# Reshaping a nanobody against an ArsR family regulator

The target was an ArsR family transcriptional regulator from Alphaproteobacteria, or possibly one domain of it.

Target sequence: MTDLLNTRMLPGVRWEILRTLHVGGHLGATEAMCQQVVNAAFVGVTAETLRNQFDYLEKRKLIEVQRSELDPWRATLSRHGTDLVEYRVDCEPGIARPALQG

Starting nanobody, numbered sequentially rather than by an antibody scheme: QVQLVESGGGVVQAGGSLRLSCAASGSIGRILVMAWYRQAPGNVRRLVAAIDTDRGRTNYEDSVRGRFTISRDNAENTVSLQMNSLKPEDTAIYYCNVLSQDPRIQSFSGSWGQGTQVTVSS

This is the structural model for those sequences.
Amino acid sequence: MTDLLNTRMLPGVRWEILRTLHVGGHLGATEAMCQQVVNAAFVGVTAETLRNQFDYLEKRKLIEVQRSELDPWRATLSRHGTDLVEYRVDCEPGIARPALQG
Amino acid sequence: QVQLVESGGGVVQAGGSLRLSCAASGSIGRILVMAWYRQAPGNVRRLVAAIDTDRGRTNYEDSVRGRFTISRDNAENTVSLQMNSLKPEDTAIYYCNVLSQDPRIQSFSGSWGQGTQVTVSS
Repeated sequence: MTDLLNTRMLPGVRWEILRTLHVGGHLGATEAMCQQVVNAAFVGVTAETLRNQFDYLEKRKLIEVQRSELDPWRATLSRHGTDLVEYRVDCEPGIARPALQG
Repeated sequence: QVQLVESGGGVVQAGGSLRLSCAASGSIGRILVMAWYRQAPGNVRRLVAAIDTDRGRTNYEDSVRGRFTISRDNAENTVSLQMNSLKPEDTAIYYCNVLSQDPRIQSFSGSWGQGTQVTVSS
């Protein structure tokens, strides 16, 4: 049940991650910072889920992830990720980017 | 640096109400999230309620939905938690949390309050 509900929320979670990384500029954000933003919209998103979505977004070449066993993971937007967040390219399936007004 | 001052905790009978307040001060920058967490004895700190200040969205843990209301005063950088219909299981230390963009380093800064005790007696 919980996994199925998380799967339906994931496109929204992915958008919130991308938006958070955009606000963070060239330094991006850690998984913990992204989790704080995501928790404002989606209850119960775990650190494991966040890391899985970092992996997903990196496979899509939308972000770059710095992984460490000792430190929190940190991600930054790629150029393609930046273009997606700034509405310069079409949004791909699996990311719930809000429609522009007007 | 962001400093957080919490107030409003205390002891109340089951069914009662309390209002927690958290004032953010210092070098705040752009606030992205204001939230309340709680930690009961022997448990991990868990999200109670959050507000996404960019979108005005609010979110609540299921056990408090309909009983608690988070709100923000933009002019004073204050977040409040109105807690109604309190139950003994709401007993915990409540912590204010603010995630903001630090203007000096152009990166995020997360801040936590010291915590305020809420005790709900039967």

The site was mostly helical. Target Glu16 and Arg19 formed a charged patch, beside a largely nonpolar surface that included Val23, Ala32, Met33, Val37 and Ala40, with polar Gln36 and Asn39 among them. All structures and effects on binding were computed, not measured. Each design was compared with its parent, the best sequence up to that point.

## Design 1

R55T, Q106H and S107P were predicted to leave the nanobody less able to bind. Arg55 in CDR2 had formed a salt bridge with target Glu16, which a short, neutral threonine cannot replace. The two CDR3 residues had only grazed the target around Leu27. The variant could not be placed reliably, and the loss could not be assigned to one substitution.

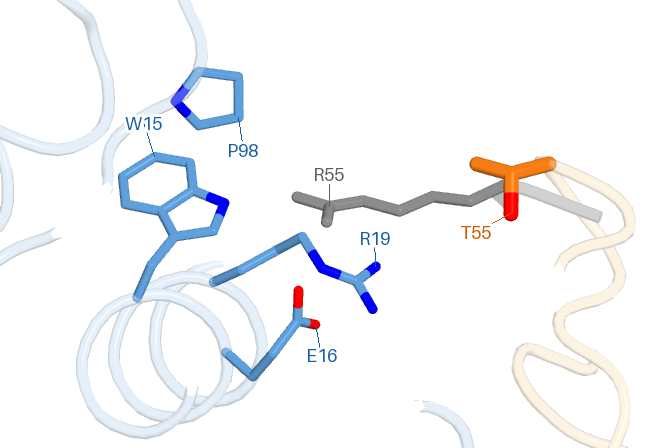
R55T overlaid on the parent's pose near target Trp15, Glu16 and Arg19, with the old side chain gray, the new one orange and the target blue. In every panel, a dashed line is a polar contact in that particular model; only those that persist from model to model count as bonds in the text.

## Design 2

Predicted binding after D52E was weaker. Asp52 in CDR2 had paired with target Arg19 while lying close to Glu16. Glutamate kept the charge but added a methylene, so reach may have mattered here, although no dependable pose emerged to confirm that.

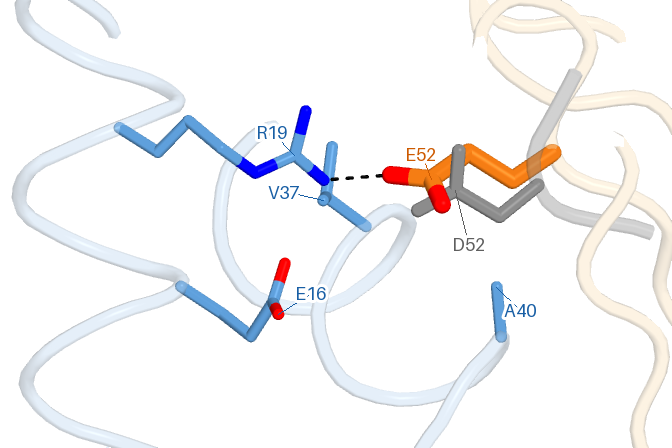
D52E near target Glu16 and Arg19.

## Design 3

R57D, L99I and S107D seemed to hurt modelled binding. Leu99 in CDR3 had rested against target Gln36, while Arg57 and Ser107 made only glancing contact. Acid near target Glu16 or altered branching at binder position 99 could have been responsible, but the pose was too uncertain to say.

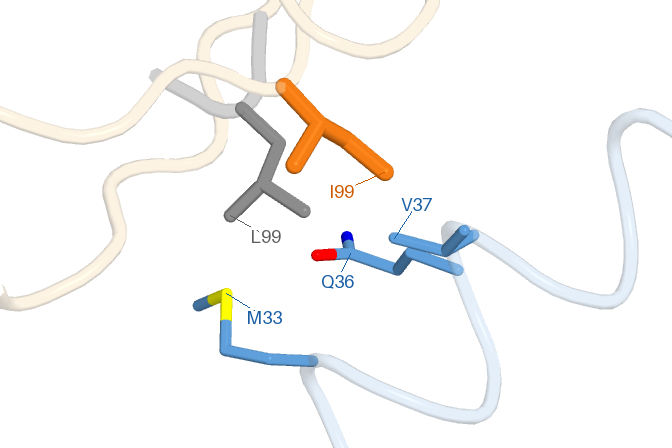
L99I beside target Met33, Gln36 and Val37.

## Design 4

After V33P, the nanobody showed a large predicted loss of affinity. Val33 in CDR1 had sat against target Val37 and Ala40. Proline removes a backbone NH and restricts the chain, so it may have distorted this nonpolar contact. The variant had no convincing pose.

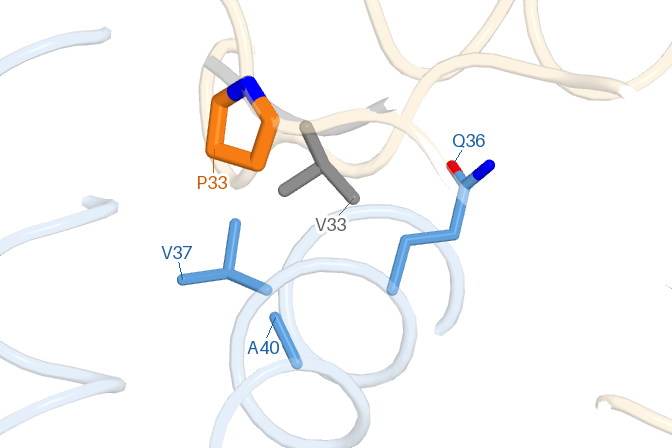
V33P overlaid on the parent's pose, facing target Gln36, Val37 and Ala40.

## Design 5

Compared with the parent, N59F produced much looser computed binding. Asn59 in CDR2 had hydrogen-bonded to the backbone of target Asn39 and lain against Ala40 and Val43. No pose was settled, but a phenyl ring cannot make that bond and was probably too bulky.

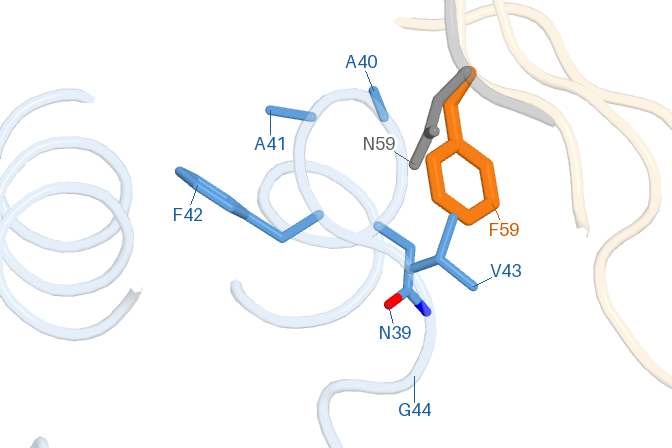
N59F overlaid on the parent's pose beside target Asn39, Ala40 and Val43.

## Design 6

The V33I, D52E and L99F variant was thought to bind less well. Each substitution enlarged a residue already in contact, facing target Val37 and Ala40, Arg19, and Gln36 respectively. The model gave no firm placement, and since D52E alone had cost predicted binding, the other two could not be judged.

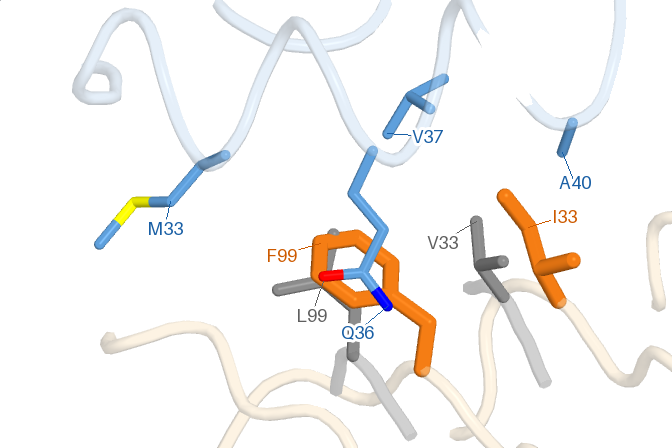
V33I and L99F near target Met33, Gln36, Val37 and Ala40.

## Design 7

With D54R, R55V and N59A, binding was expected to be weaker. These CDR2 substitutions put a positive charge where Asp54 had paired with target Arg19, and removed the side chains that had bonded to Glu16 and the Asn39 backbone. Any of these might have mattered, and the pose remained unresolved.

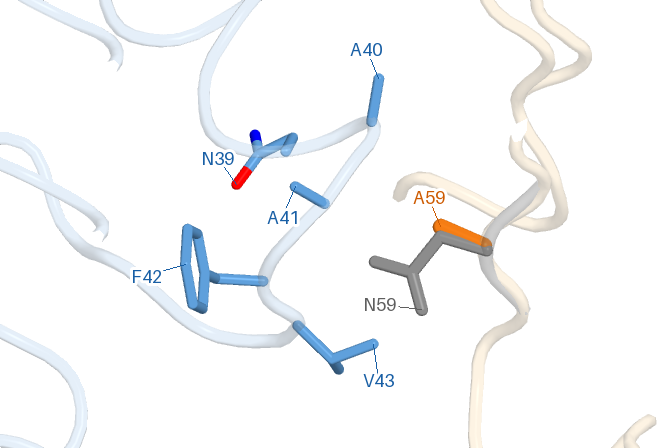
N59A overlaid on the parent's pose near target Asn39, Ala40 and Val43.

## Design 8

D52M, D54M and Q101V appeared to impair binding in the model. Both aspartates had formed salt bridges with target Arg19, and Gln101 in CDR3 had hydrogen-bonded to the Val23 backbone. The nonpolar replacements could do neither, a plausible explanation given without a trustworthy pose.

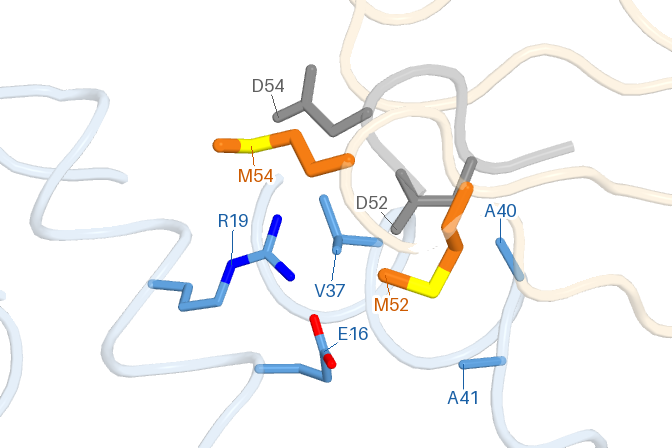
D52M and D54M near target Glu16 and Arg19.

## Design 9

G110L brought a large gain in predicted affinity. Gly110 in CDR3 had made no consistent contact, whereas leucine lay against target Ala32, Met33 and Gln36, apparently covering unused hydrophobic surface. Framework Tyr37 also gained a hydrogen bond to target Gln36. The gain came even though binder Leu32 eased away from Val23 and Asp52 lost its bridge to Arg19. This design became the parent.

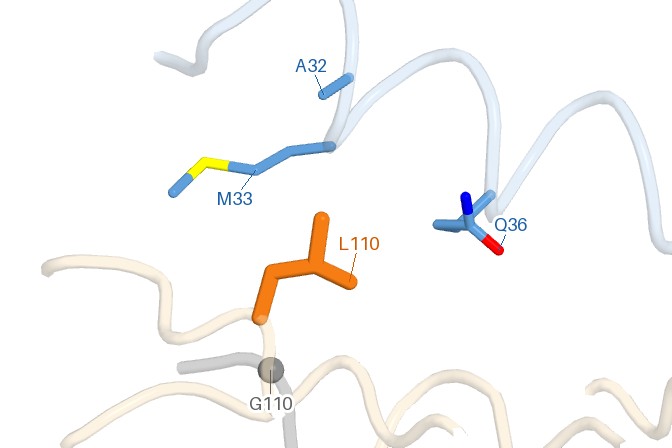
G110L against target Ala32, Met33 and Gln36.

## Design 10

Relative to the new parent, L32T, V33E and N97T gave far looser predicted binding. Binder Leu32 and Asn97 had only brushed the target, but Val33 had fitted against target Gln36 and Val37. Burying a carboxylate there was the likeliest cost, though it was not tested alone and the pose was unreliable.

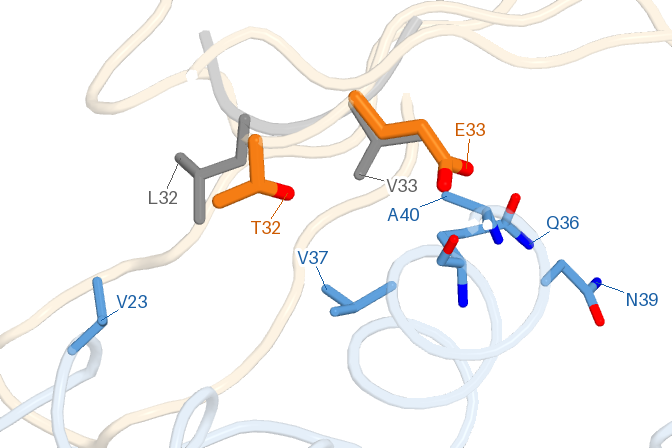
V33E and L32T overlaid on the parent's pose near target Val23, Gln36 and Val37.

## Design 11

R55E, N97L and S107V were predicted to leave the nanobody much less able to bind. Arg55 had bridged to target Glu16 and leaned on Arg19, while the other two residues were marginal contacts. Reversing the charge could have set one acid against another, but there was no credible pose to check.

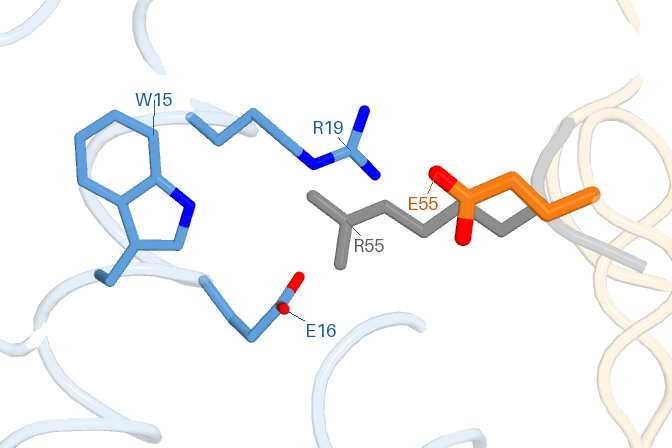
R55E overlaid on the parent's pose near target Trp15, Glu16 and Arg19.

## Design 12

Computed binding after D52E, R55Q and S109Y was much weaker. Glu52 formed a salt bridge with target Arg19, which Asp52 had only skimmed. However, Gln55 gave up the arginine's contacts with Glu16 and Arg19, and Tyr109 in CDR3 lost the serine's light touch on Met33. The new ion pair evidently did not compensate.

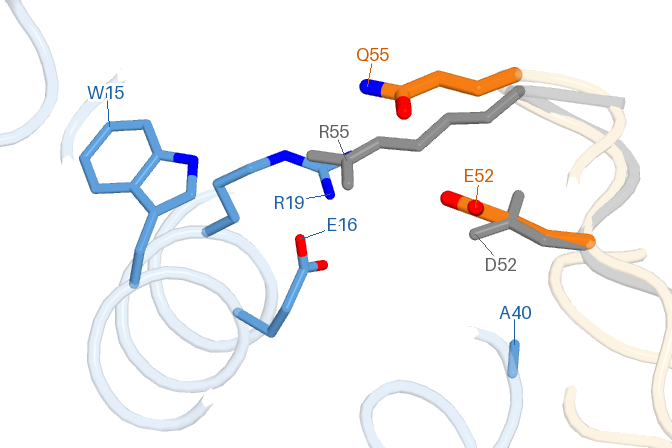
R55Q and D52E near target Glu16, Arg19 and Ala40.

## Design 13

D52E, F108L and L110F seemed to help predicted binding. Glu52 settled against target Ala40, and Phe110 covered the same residues as the leucine had. In CDR3, Leu108 kept Gly24 and Met33 but gave up the ring's contacts with Thr20, Val23, Gly28 and Ala29. Binder Arg30 and Leu32 closed onto Val23, while Arg55 lost its bridge to Glu16.

The contacts did not single out a cause, but they showed that neither Glu52 nor loss of that bridge ruled out a gain. All three substitutions were carried forward.

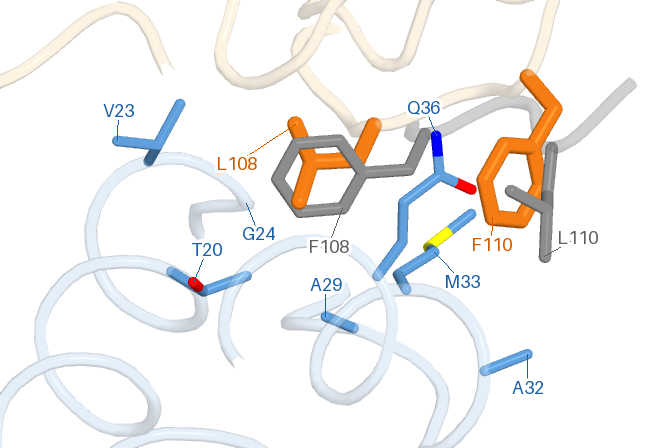
F108L and L110F near target Val23, Gly24, Ala32, Met33 and Gln36.

## Design 14

After I51L, D54E and F110Y, the model showed a large loss of affinity. Leu51 in CDR2 lost a faint contact with target Ala40, and Glu54 lay against Arg19 as the aspartate had. Tyr110 hydrogen-bonded to the backbone of Ala32 and Met33 but no longer packed against Ala32. Glu52 gained a bridge to Arg19, and Arg57 lost one to Glu16. Burying the hydroxyl may have cost more than its bonds returned, though that was not isolated.

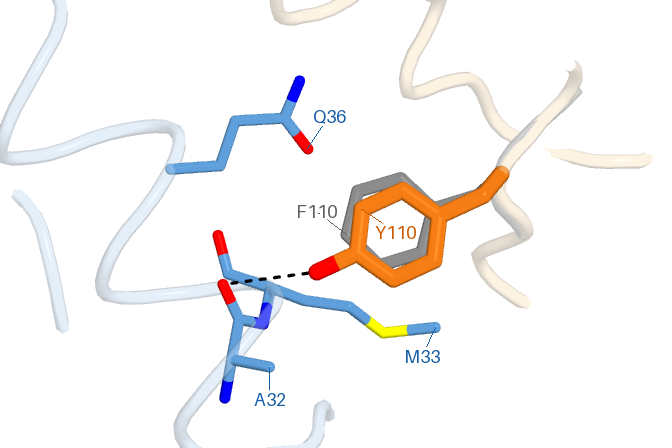
F110Y beside target Ala32, Met33 and Gln36.

## Design 15

Against the parent, E52D, Q101L and F110L produced tighter predicted binding. The restored Asp52 paired with target Arg19, and the restored Leu110 still covered Ala32, Met33 and Gln36. Leu101 lost the hydrogen bond to the Val23 backbone and kept only a slight contact.

The framework also engaged, with Tyr37 meeting target Gln36 and hydrogen-bonding to Asn39, and Leu47 resting on Asn39. These gains may have outweighed the lost contacts of binder Arg30 with Val23 and Leu32 with Val37. This design became the parent.

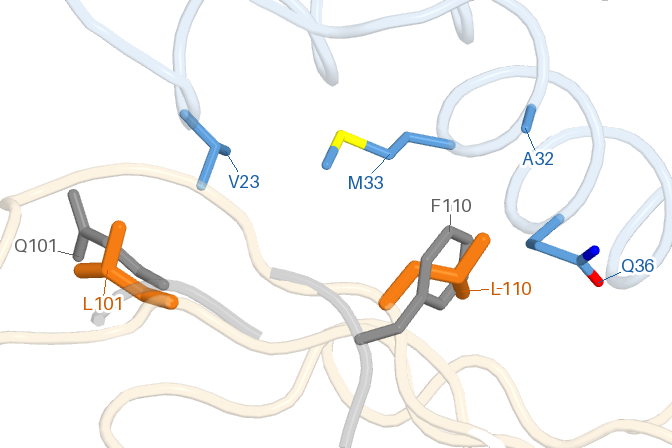
F110L and Q101L near target Val23, Ala32, Met33 and Gln36.

## Design 16

The R30K, L32K and L99T variant was thought to bind far less well. Neither CDR1 lysine held a contact, so Leu32's packing against target Val23 was lost, and Thr99 left Met33 and only grazed Gln36. Binder Asn97 gained a hydrogen bond to Gln36, but Tyr37 lost its hold on Gln36 and Asn39. Removing two hydrophobic contacts probably accounted for much of the loss.

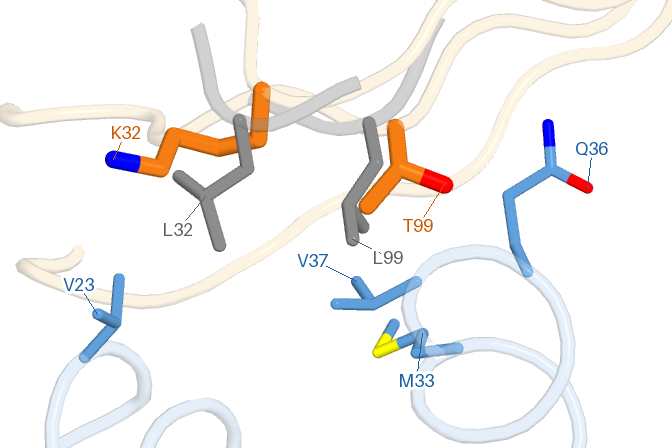
L99T and L32K near target Val23, Met33 and Gln36.

## Design 17

Predicted binding after V33P was weaker on this parent too. Proline touched target Gln36 and Val37 in place of Val37 and Ala40. Binder Leu32 lost Val23 and Asp52 lost its bridge to Arg19, suggesting that the disturbance spread beyond the substituted residue.

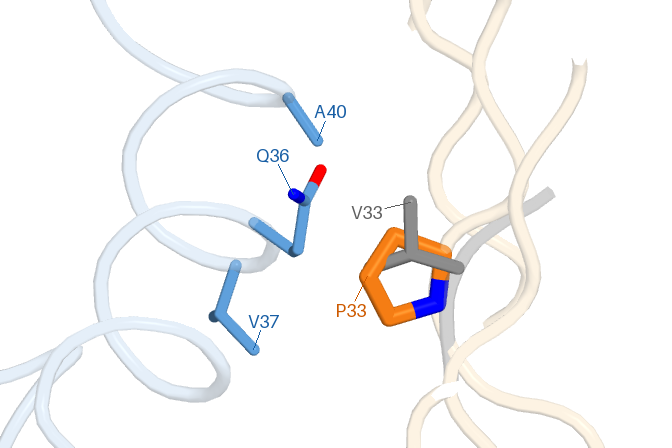
V33P facing target Gln36, Val37 and Ala40.

## What this target wants

Design 15 was the best overall, with a confidently modelled interface and far stronger predicted binding than the start. It retained Q101L, F108L and G110L, of which only G110L had been tested alone.

Final sequence: QVQLVESGGGVVQAGGSLRLSCAASGSIGRILVMAWYRQAPGNVRRLVAAIDTDRGRTNYEDSVRGRFTISRDNAENTVSLQMNSLKPEDTAIYYCNVLSLDPRIQSLSLSWGQGTQVTVSS

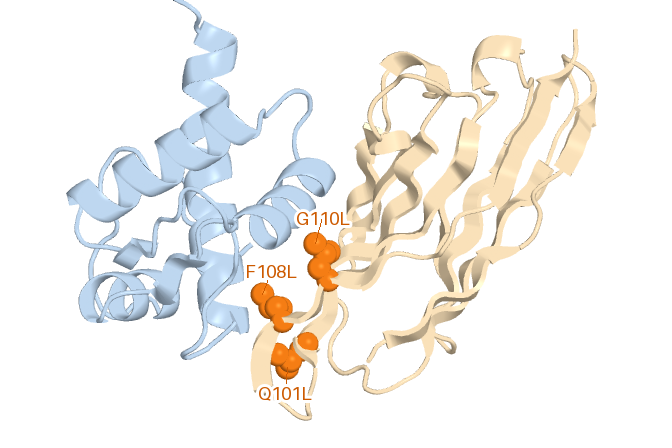
The final complex, with the target pale blue, the nanobody pale orange and the side chains that differ from the start as orange spheres.

The predictions favored hydrophobic coverage around target Met33. The clearest need was a sizeable nonpolar side chain at binder position 110, either leucine or phenylalanine, with Leu99 and Leu108 alongside in the final design. In CDR1 they favored Leu32 against target Val23, and Val33 against Val37 and Ala40.

Polar contacts bordered this core. Binder Asn59 bonded to the backbone of target Asn39 and Phe42, and Tyr37 to Gln36 and Asn39. Asp52 and Asp54 faced Arg19, and Arg55 faced Glu16. Individual salt bridges came and went, and the preference for aspartate at 52 depended on context, but every design replacing Arg55 fared worse, always with other substitutions present.

The predictions argued most directly against proline at binder position 33 and phenylalanine at 59. With less certainty, because the substitutions came in groups, they also disfavored stripping or reversing the CDR2 charges and putting polar or charged side chains at 32, 33, 99 or 110.